Fitting an antibody to a bacterial DUF302 protein

A surface that mixes charged and oily side chains poses a chemical problem: a binder has to cover the hydrophobic parts while offering partners to any charges it takes out of water. The target here, a bacterial DUF302 domain-containing protein, presents such a site, built mostly from helices.

Target sequence: MNQLYVREAQGSVDVTGLRLEAAVQAHKFGVIGVIDLKGKMAEKGVAFDNECRIFEVCNPVRAKQVLTKDMRIATALPCRIAVYEEGGKVKVATLLPTETLRLFAVPELEPVAQEIETEIKAMIDEATRG

The starting binder is an antibody Fv: VH: EVQLVESGGGLVKPGGSLKLSCTASGFTFSDHEMSWVRQTPEKRLEWVAFISTHGTSKYYPDTVKGRFTISRDNAENTLYLQMSSLKSEDTAIYYCARTKHLLFQYWGLGTTLTVSS VL: DIQMTQSPSSLSASLGGRVTITCKASQDVQKVLAWYQHKPGKGPRLLIHYASILQPGIPSRFSGSGSGRDYSFSISNLEPEDVATYYCLQVDKGHSFGAGTKLELK

A model of the two together, with the target as the first chain:
């Protein structure tokens, strides 16, 4: 899909998550939360065979830049990076920030969206390189 | 603020069984992976068991696989380690650890297991 | 299994000095390596993860570096509270601790 950035990881979901958090920190973003979807489904009695973890990442300066322009963009924050098992492989994926922000029709934010996207892609590449 | 309190250690004969407990407070227990790590009399550290947030994944090293079972009760904020077929090599201080991405971020003070004749 | 060779097994250094401890992995562990401090009667304390990233609240006189198979941990401006045993841990492929380094002041 042209709206996603997807890379295959070299290690387990746990090792990939560790590398992703290190990459997020190196890019001056923070990890606000990590959601264990397999565990959350099991808590409600729903079995699911694949690990799937959602990393919520944020940079406060970037968040301020976009929210100052349009508070509705809060519905697309924080940026989310998924680390999951699929077809016997571990993958890391995100929705492209440029595609997400385009939904709000604020064209003056395109340069900011591109800068965020460049950072997120670099984080994913660092977490997945072999 | 994060507190992990292990209990249930003691003296056991080879071949015996024992169950360790760890009570957690100061954080949302069900949001965190947990592990057991032990320190041998020779002061070596060894990972013993891992459990995911809701128990859907459990991992053990070969040295204890089939003899030890990790479990958790998220309603009681308690982690367990059921040990059976104990050997003298299992003599150690056993630590409960809050785990993130396989790293042991917060540890308890430990509980001592001694396996001897 | 990955073997971690930690050196030295013990060392003694003066207050205000600097020490360096090394860990060598039997295989590339891609910086997925942590350093722990352990004092008697307490649980170990995580100091550094991913070879060089300090945990929150850890003084900057602690540092780590390395890549591949070769990793170093240093303490500068040694203080009395730094007396402890230090361990490396790799988690890239299973869990492997180094054998530990006992640090004493003198």
């Amino acid at each position: 899909m042209n709206q996603l950035y997807v890379r295959e990881a070299q290690g387990s979901v746990d090792v990939t998550g560790l590398r992703l958090e290190a990459a997020v920190q190196a890019h001056k973003f923070g990890v606000i939360g990590v959601i264990d979807l397999k565990g959350k489904m099991a808590e409600k009695g729903v079995a699911f065979d694949n690990e799937c973890r959602i990393f919520e990442v944020c940079n406060p300066v970037r968040a301020k830049q976009v929210l100052t322009k349009d508070m509705r963009i809060a519905t697309a924050l924080p940026c989310r990076i998924a680390v999951y098992e699929e077809g016997g492989k571990v993958k890391v994926a995100t929705l492209l920030p440029t595609e997400t922000l385009r939904l709000f029709a604020v064209p003056e934010l395109e340069p900011v969206a591109q800068e965020i996207e460049t950072e997120i892609k670099a984080m994913i590449d660092e977490a997945t390189r072999g | 603020e994060v507190q992990l309190v292990e209990s249930g250690g003691g003296l056991v004969k080879p071949g015996g069984s024992l169950k360790l407990s760890c009570t957690a407070s100061g954080f949302t227990f069900s949001d965190h992976e947990m592990s057991w790590v032990r320190q041998t009399p020779e002061k070596r550290l060894e990972w013993v068991a891992f459990i995911s947030t809701h128990g859907t994944s459990k991992y053990y090293p070969d040295t204890v696989k089939g003899r030890f079972t990790i479990s958790r009760d998220n309603a009681e904020n308690t982690l367990y380690l059921q040990m059976s077929s104990l050997k003298s090599e299992d003599t150690a201080i056993y630590y409960c650890a809050r785990t993130k991405h396989l790293l042991f971020q917060y540890w308890g003070l430990g509980t001592t297991l001694t396996v001897s004749s | 299994d990955i073997q971690m060779t930690q050196s030295p097994s013990s060392l003694s250094a003066s207050l205000g000095g600097r020490v360096t401890i090394t860990c060598k992995a039997s295989q590339d562990v891609q910086k997925v390596l942590a350093w722990y401090q352990h004092k008697p009667g307490k649980g170990p304390r995580l100091l550094i993860h991913y070879a060089s990233i300090l945990q929150p609240g850890i003084p900057s006189r602690f540092s780590g570096s390395g890549s591949g198979r070769d990793y170093s941990f240093s303490i500068s401006n040694l203080e009395p509270e730094d007396v402890a045993t230090y361990y490396c841990l790799q988690v890239d492929k299973g869990h492997s601790f180094g054998a530990g380094t006992k640090l004493e002041l003198k």

Numbering is sequential along each chain. All structures and binding effects come from a computer model, with nothing measured in the lab. Each step edits the working design, meaning the best one so far.

Q: Light-chain Asp92 grazes target Val15. What does D92P do?

A: Predicted binding is greatly reduced, and the model cannot place the antibody reliably. Proline restricts the backbone and removes a charge, either of which could matter.

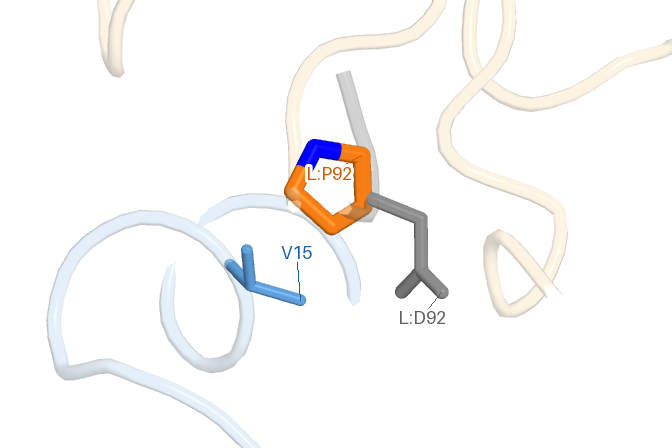
Light-chain D92P near target Val15, with the old side chain gray, the new one orange and the target blue. Throughout, dashed lines are the polar contacts of just the one model drawn; the discussion ignores those that don't recur across predictions.

Q: What about light-chain V91T, where valine lightly touches target Val15 and Leu18?

A: The edit is predicted to be very harmful, leaving the binding arrangement uncertain. Threonine is about valine's size, so its hydroxyl may be unwelcome in these oily surroundings.

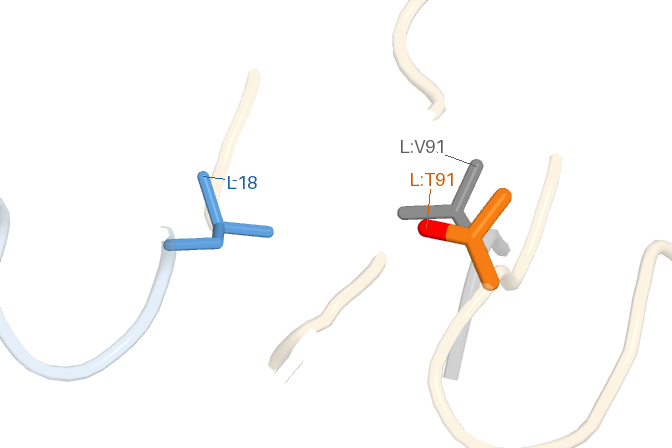
Light-chain V91T with target Leu18.

Q: Heavy-chain Leu102 rests against target Asp14. How does L102A fare?

A: Predicted binding falls sharply, and no dependable complex emerges. Leucine's bulk probably fills space at the interface or supports its own loop.

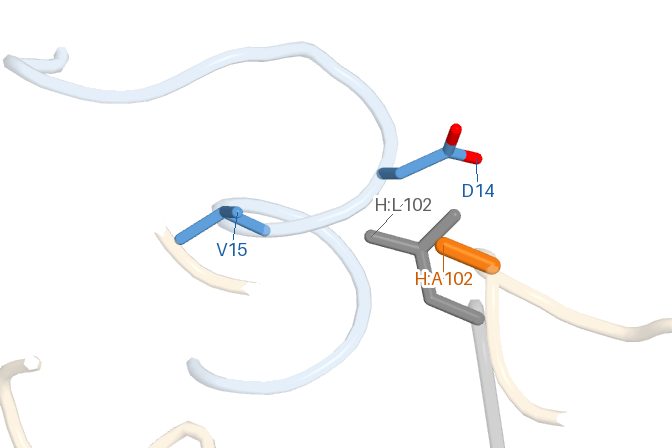
Heavy-chain L102A with target Asp14 and Val15.

Q: Heavy-chain Thr53 hydrogen-bonds to target Asp36, while light-chain Ile53 lies against target Ala22 and Gln25. What follows from heavy-chain T53S plus light-chain I53T?

A: Predicted binding is reduced, and the new contacts are uncertain. Both edits trim nonpolar surface, and either could be responsible.

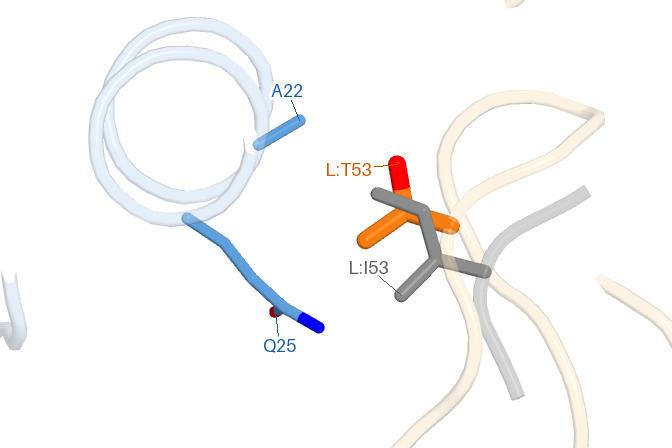
Light-chain I53T with target Ala22 and Gln25.

Q: Light-chain Val32 sits against target Leu18 and Arg19. What does V32A do?

A: Predicted binding is improved, and the edit enters the working design. Alanine only brushes those residues. Heavy-chain Leu103 also loosens from Leu18, and light-chain Gln30 loses a hydrogen bond to Arg19. These losses do not explain the gain, though relief of crowding might.

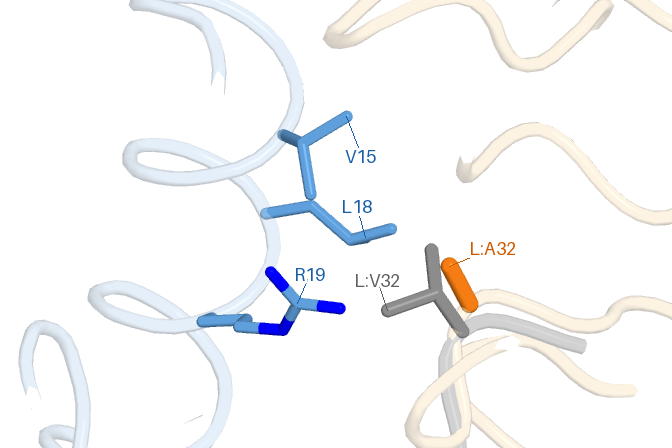
Light-chain V32A with target Val15, Leu18 and Arg19.

Q: Heavy-chain Thr56 skims target Lys38 and Ala42, as light-chain Val91 does target Val15 and Leu18. How do T56D and V91I fare together?

A: The pair is predicted to be very harmful. Ile91 gains packing against Leu18, but Asp56 forms no salt bridge with Lys38. Heavy-chain Asp31, Thr53 and His54 lose polar links to target Lys40, Asp36 and Gly39, respectively, suggesting that the heavy chain sits less well.

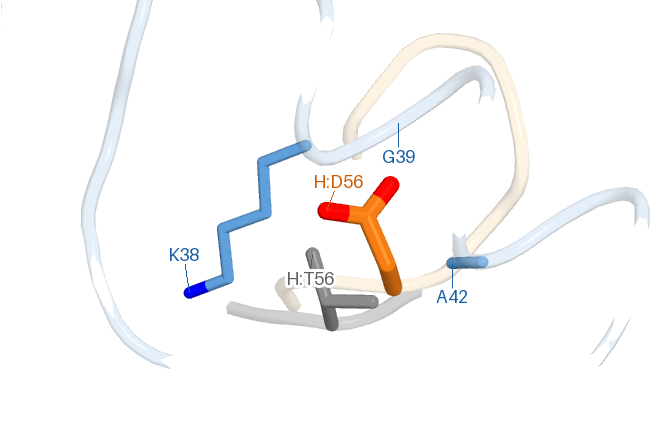
Heavy-chain T56D with target Lys38, Gly39 and Ala42.

Q: Light-chain Ala32 now has only slight contact with target Leu18 and Arg19. What happens with A32Y?

A: Predicted binding drops steeply, and the model finds no convincing fit. With alanine favored over both valine and tyrosine, space here appears limited.

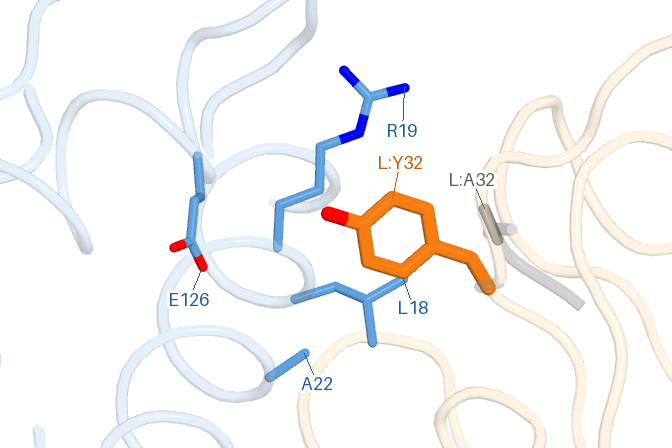
Light-chain A32Y with target Leu18, Arg19, Ala22 and Glu126.

Q: Heavy-chain Asp31 and Lys100 form salt bridges with target Lys40 and Glu21, respectively. What do D31Y and K100I do together?

A: They greatly reduce predicted binding and leave the complex unresolved. Neither replacement can form a salt bridge, a plausible cost that cannot be divided between them.

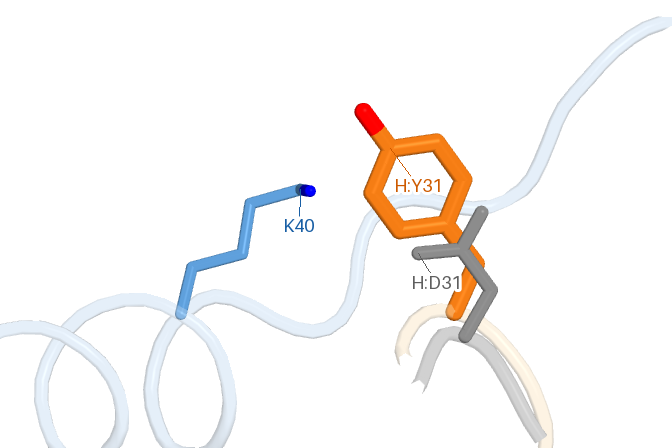
Heavy-chain D31Y with target Lys40.

Q: Heavy-chain Lys100 pairs with target Glu21, and heavy-chain Leu103 just reaches target Leu18. What about K100Y with L103F?

A: This combination is predicted to be harmful. Tyr100 lies against Glu21 and hydrogen-bonds to it, while Phe103 presses on Leu18. Hydrogen bonds appear at target Gly17 and Arg19, and one to Gly39 disappears. The added contacts may not repay the lost charge pair.

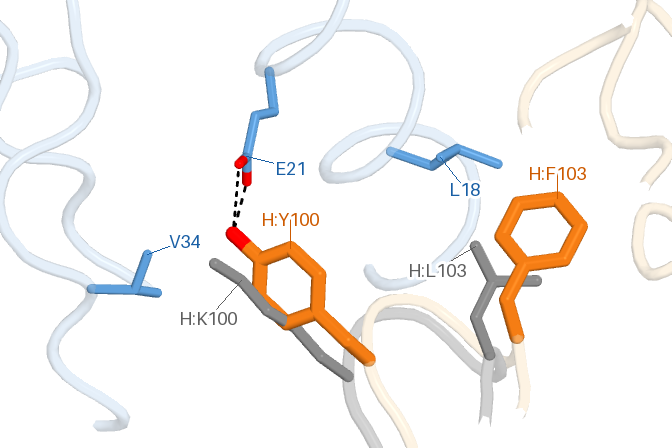
Heavy-chain K100Y and L103F with target Leu18, Glu21 and Val34.

Q: Heavy-chain Thr56 makes glancing contact with target Lys38 and Ala42. What does T56A do?

A: It is predicted to be helpful and joins light-chain V32A in the working design. Alanine settles against Lys38, which gains a hydrogen bond from heavy-chain Ser57. The light-chain Val29 backbone also bonds to target Arg19, although heavy-chain Asp31 loses its salt bridge. A smaller side chain may let the loop around position 56 seat more closely.

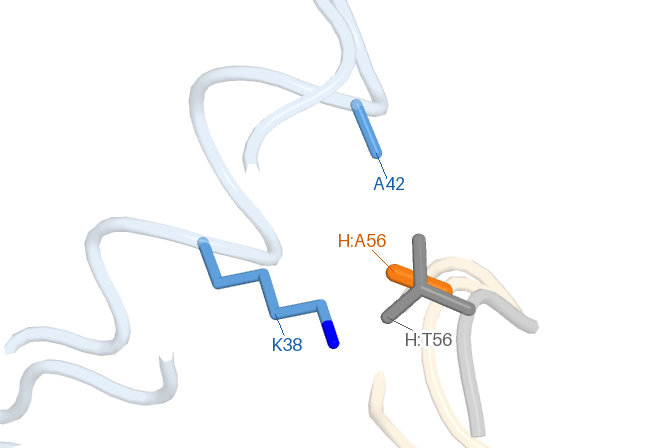
Heavy-chain T56A with target Lys38 and Ala42.

Q: Heavy-chain Glu33 pairs with target Arg53 but lies near the like-charged target Asp14. What if E33R accompanies heavy-chain K100A, at the partner of target Glu21?

A: Predicted binding is much reduced, with no trustworthy placement. Any relief near Asp14 is probably outweighed by removing two salt bridges and putting a positive charge near Arg53.

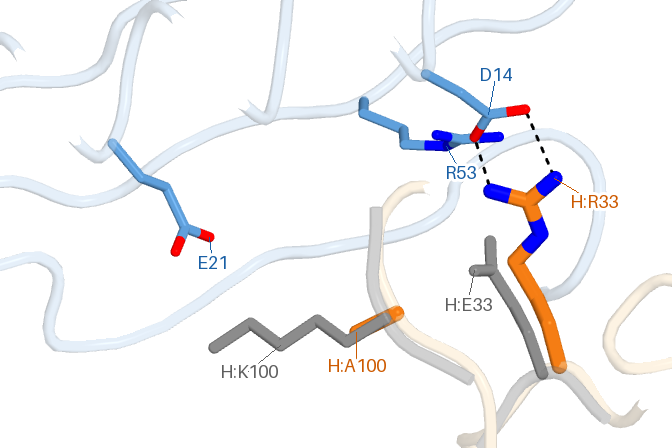
Heavy-chain E33R and K100A with target Asp14, Glu21 and Arg53.

Q: Light-chain Val29 bonds to target Arg19 through its backbone, and light-chain His49, a framework residue, grazes target Leu18. How do V29I and H49W fare?

A: Predicted binding is greatly improved, and both edits are carried forward. Ile29 keeps the backbone bond, Trp49 spreads across target Leu18, Glu21 and Ala22, and heavy-chain Leu103 regains its packing against Leu18. The broad tryptophan ring plausibly covers this helix better, but the step does not separate the two edits.

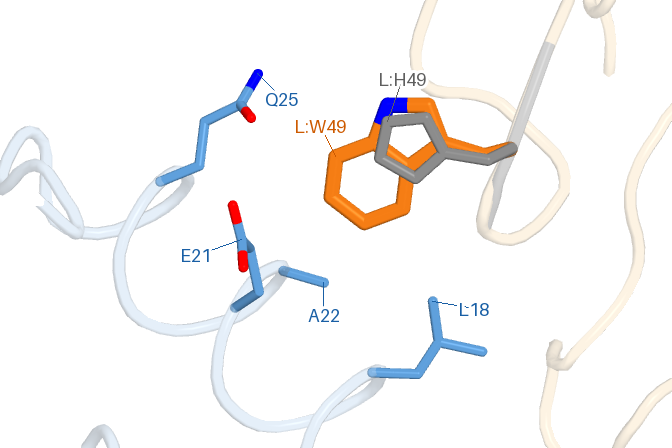
Light-chain H49W with target Leu18, Glu21, Ala22 and Gln25.

Q: Heavy-chain Tyr59 brushes target Glu51. What does Y59D do?

A: Predicted binding is essentially unchanged, and the working design keeps tyrosine. Aspartate makes no lasting target contact, suggesting a peripheral position.

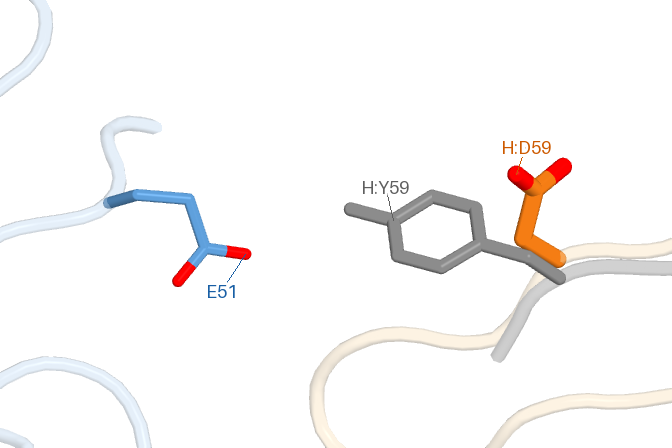
Heavy-chain Y59D with target Glu51.

Q: Light-chain Ile29 holds the backbone hydrogen bond to target Arg19. What about I29Y?

A: It is predicted to be very harmful. Tyr29 has no consistent contact with the target. Valine and isoleucine both support the bond, so the larger ring may distort the loop that presents it.

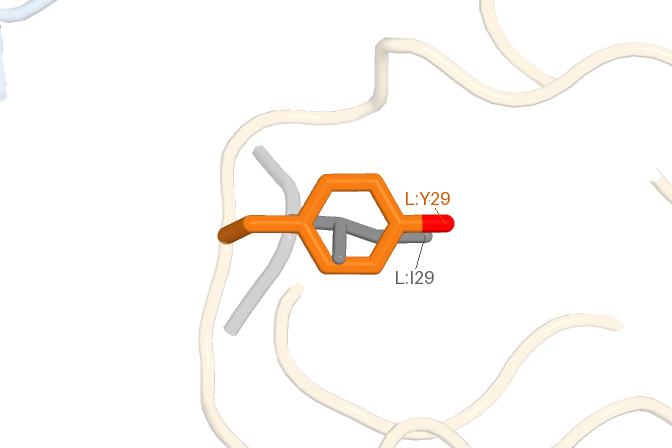
A close view of light-chain I29Y.

Q: Heavy-chain Asp31 now only skims target Lys40, while light-chain Tyr50 lies against target Arg19 and Ala22. What follows from D31E with Y50R?

A: Predicted binding suffers badly, and the contacts cannot be read with confidence. Trading an aromatic face for a positive charge beside Arg19 is a likely problem, though D31E may contribute.

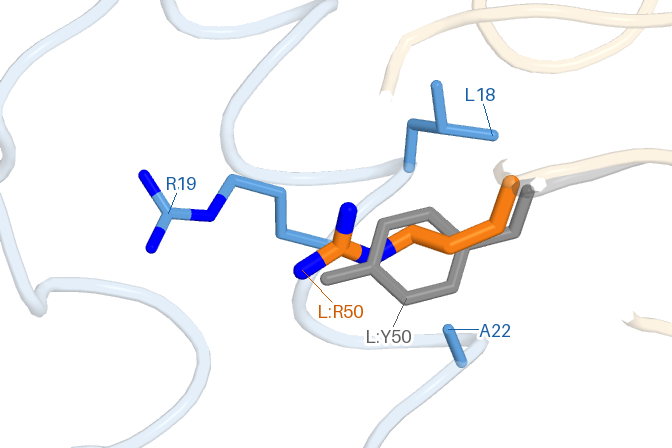
Light-chain Y50R with target Leu18, Arg19 and Ala22.

Q: Heavy-chain Ala56 rests against target Lys38. How does A56W fare?

A: Predicted binding is reduced, so alanine stays. Tryptophan leans on target Ala42 instead, and heavy-chain Ser57 loses its hydrogen bond to target Glu51. The extra bulk probably displaces the loop.

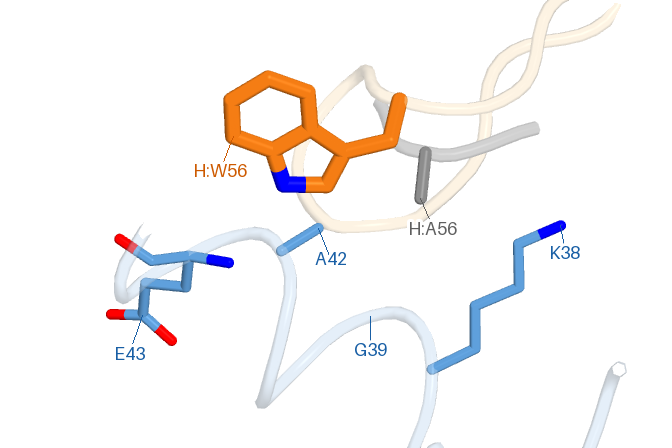
Heavy-chain A56W with target Lys38, Gly39, Ala42 and Glu43.

The best design overall carries heavy-chain T56A and light-chain V29I, V32A and H49W. Its predicted binding is greatly improved over the start, and its interface is modelled with confidence.

Final sequence: VH: EVQLVESGGGLVKPGGSLKLSCTASGFTFSDHEMSWVRQTPEKRLEWVAFISTHGASKYYPDTVKGRFTISRDNAENTLYLQMSSLKSEDTAIYYCARTKHLLFQYWGLGTTLTVSS VL: DIQMTQSPSSLSASLGGRVTITCKASQDIQKALAWYQHKPGKGPRLLIWYASILQPGIPSRFSGSGSGRDYSFSISNLEPEDVATYYCLQVDKGHSFGAGTKLELK

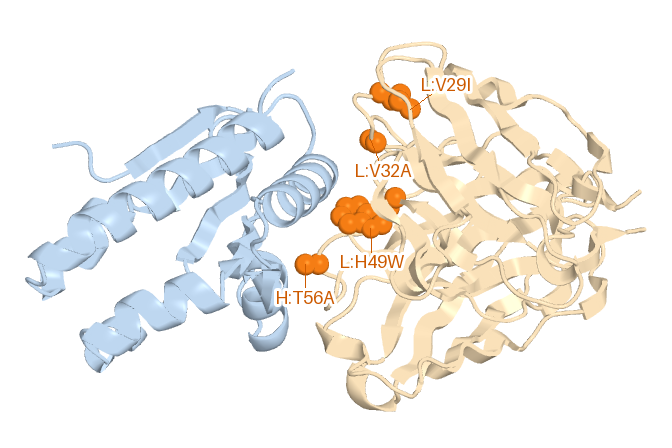
The final complex, with the target pale blue, the binder pale orange and the changed side chains as orange spheres.

The predictions favor a binder that covers the target helix around Leu18 and Ala22 with rings and nonpolar side chains: light-chain Trp49, Tyr50 and Ile53, and heavy-chain His101, Leu102 and Leu103. Around that patch they favor complementary charges, with heavy-chain Glu33 facing target Arg53, heavy-chain Lys100 facing target Glu21, and light-chain Asp92 facing target Arg19. The backbone of light-chain Ile29 and Gln30 also holds Arg19, while heavy-chain Thr53 and Ser57 supply hydrogen bonds to target Asp36, Lys38 and Glu51.

Among the residues tried, the model prefers small alanines at light-chain 32 and heavy-chain 56, and branched aliphatic side chains at light-chain 29 and 91. It disfavors large rings at light-chain 29 and 32 and heavy-chain 56, threonine at light-chain 91, proline at light-chain 92, and shortening heavy-chain Leu102 to alanine. Giving up the heavy-chain salt bridges to Glu21 and Arg53 also looks costly, although that evidence comes only from paired edits.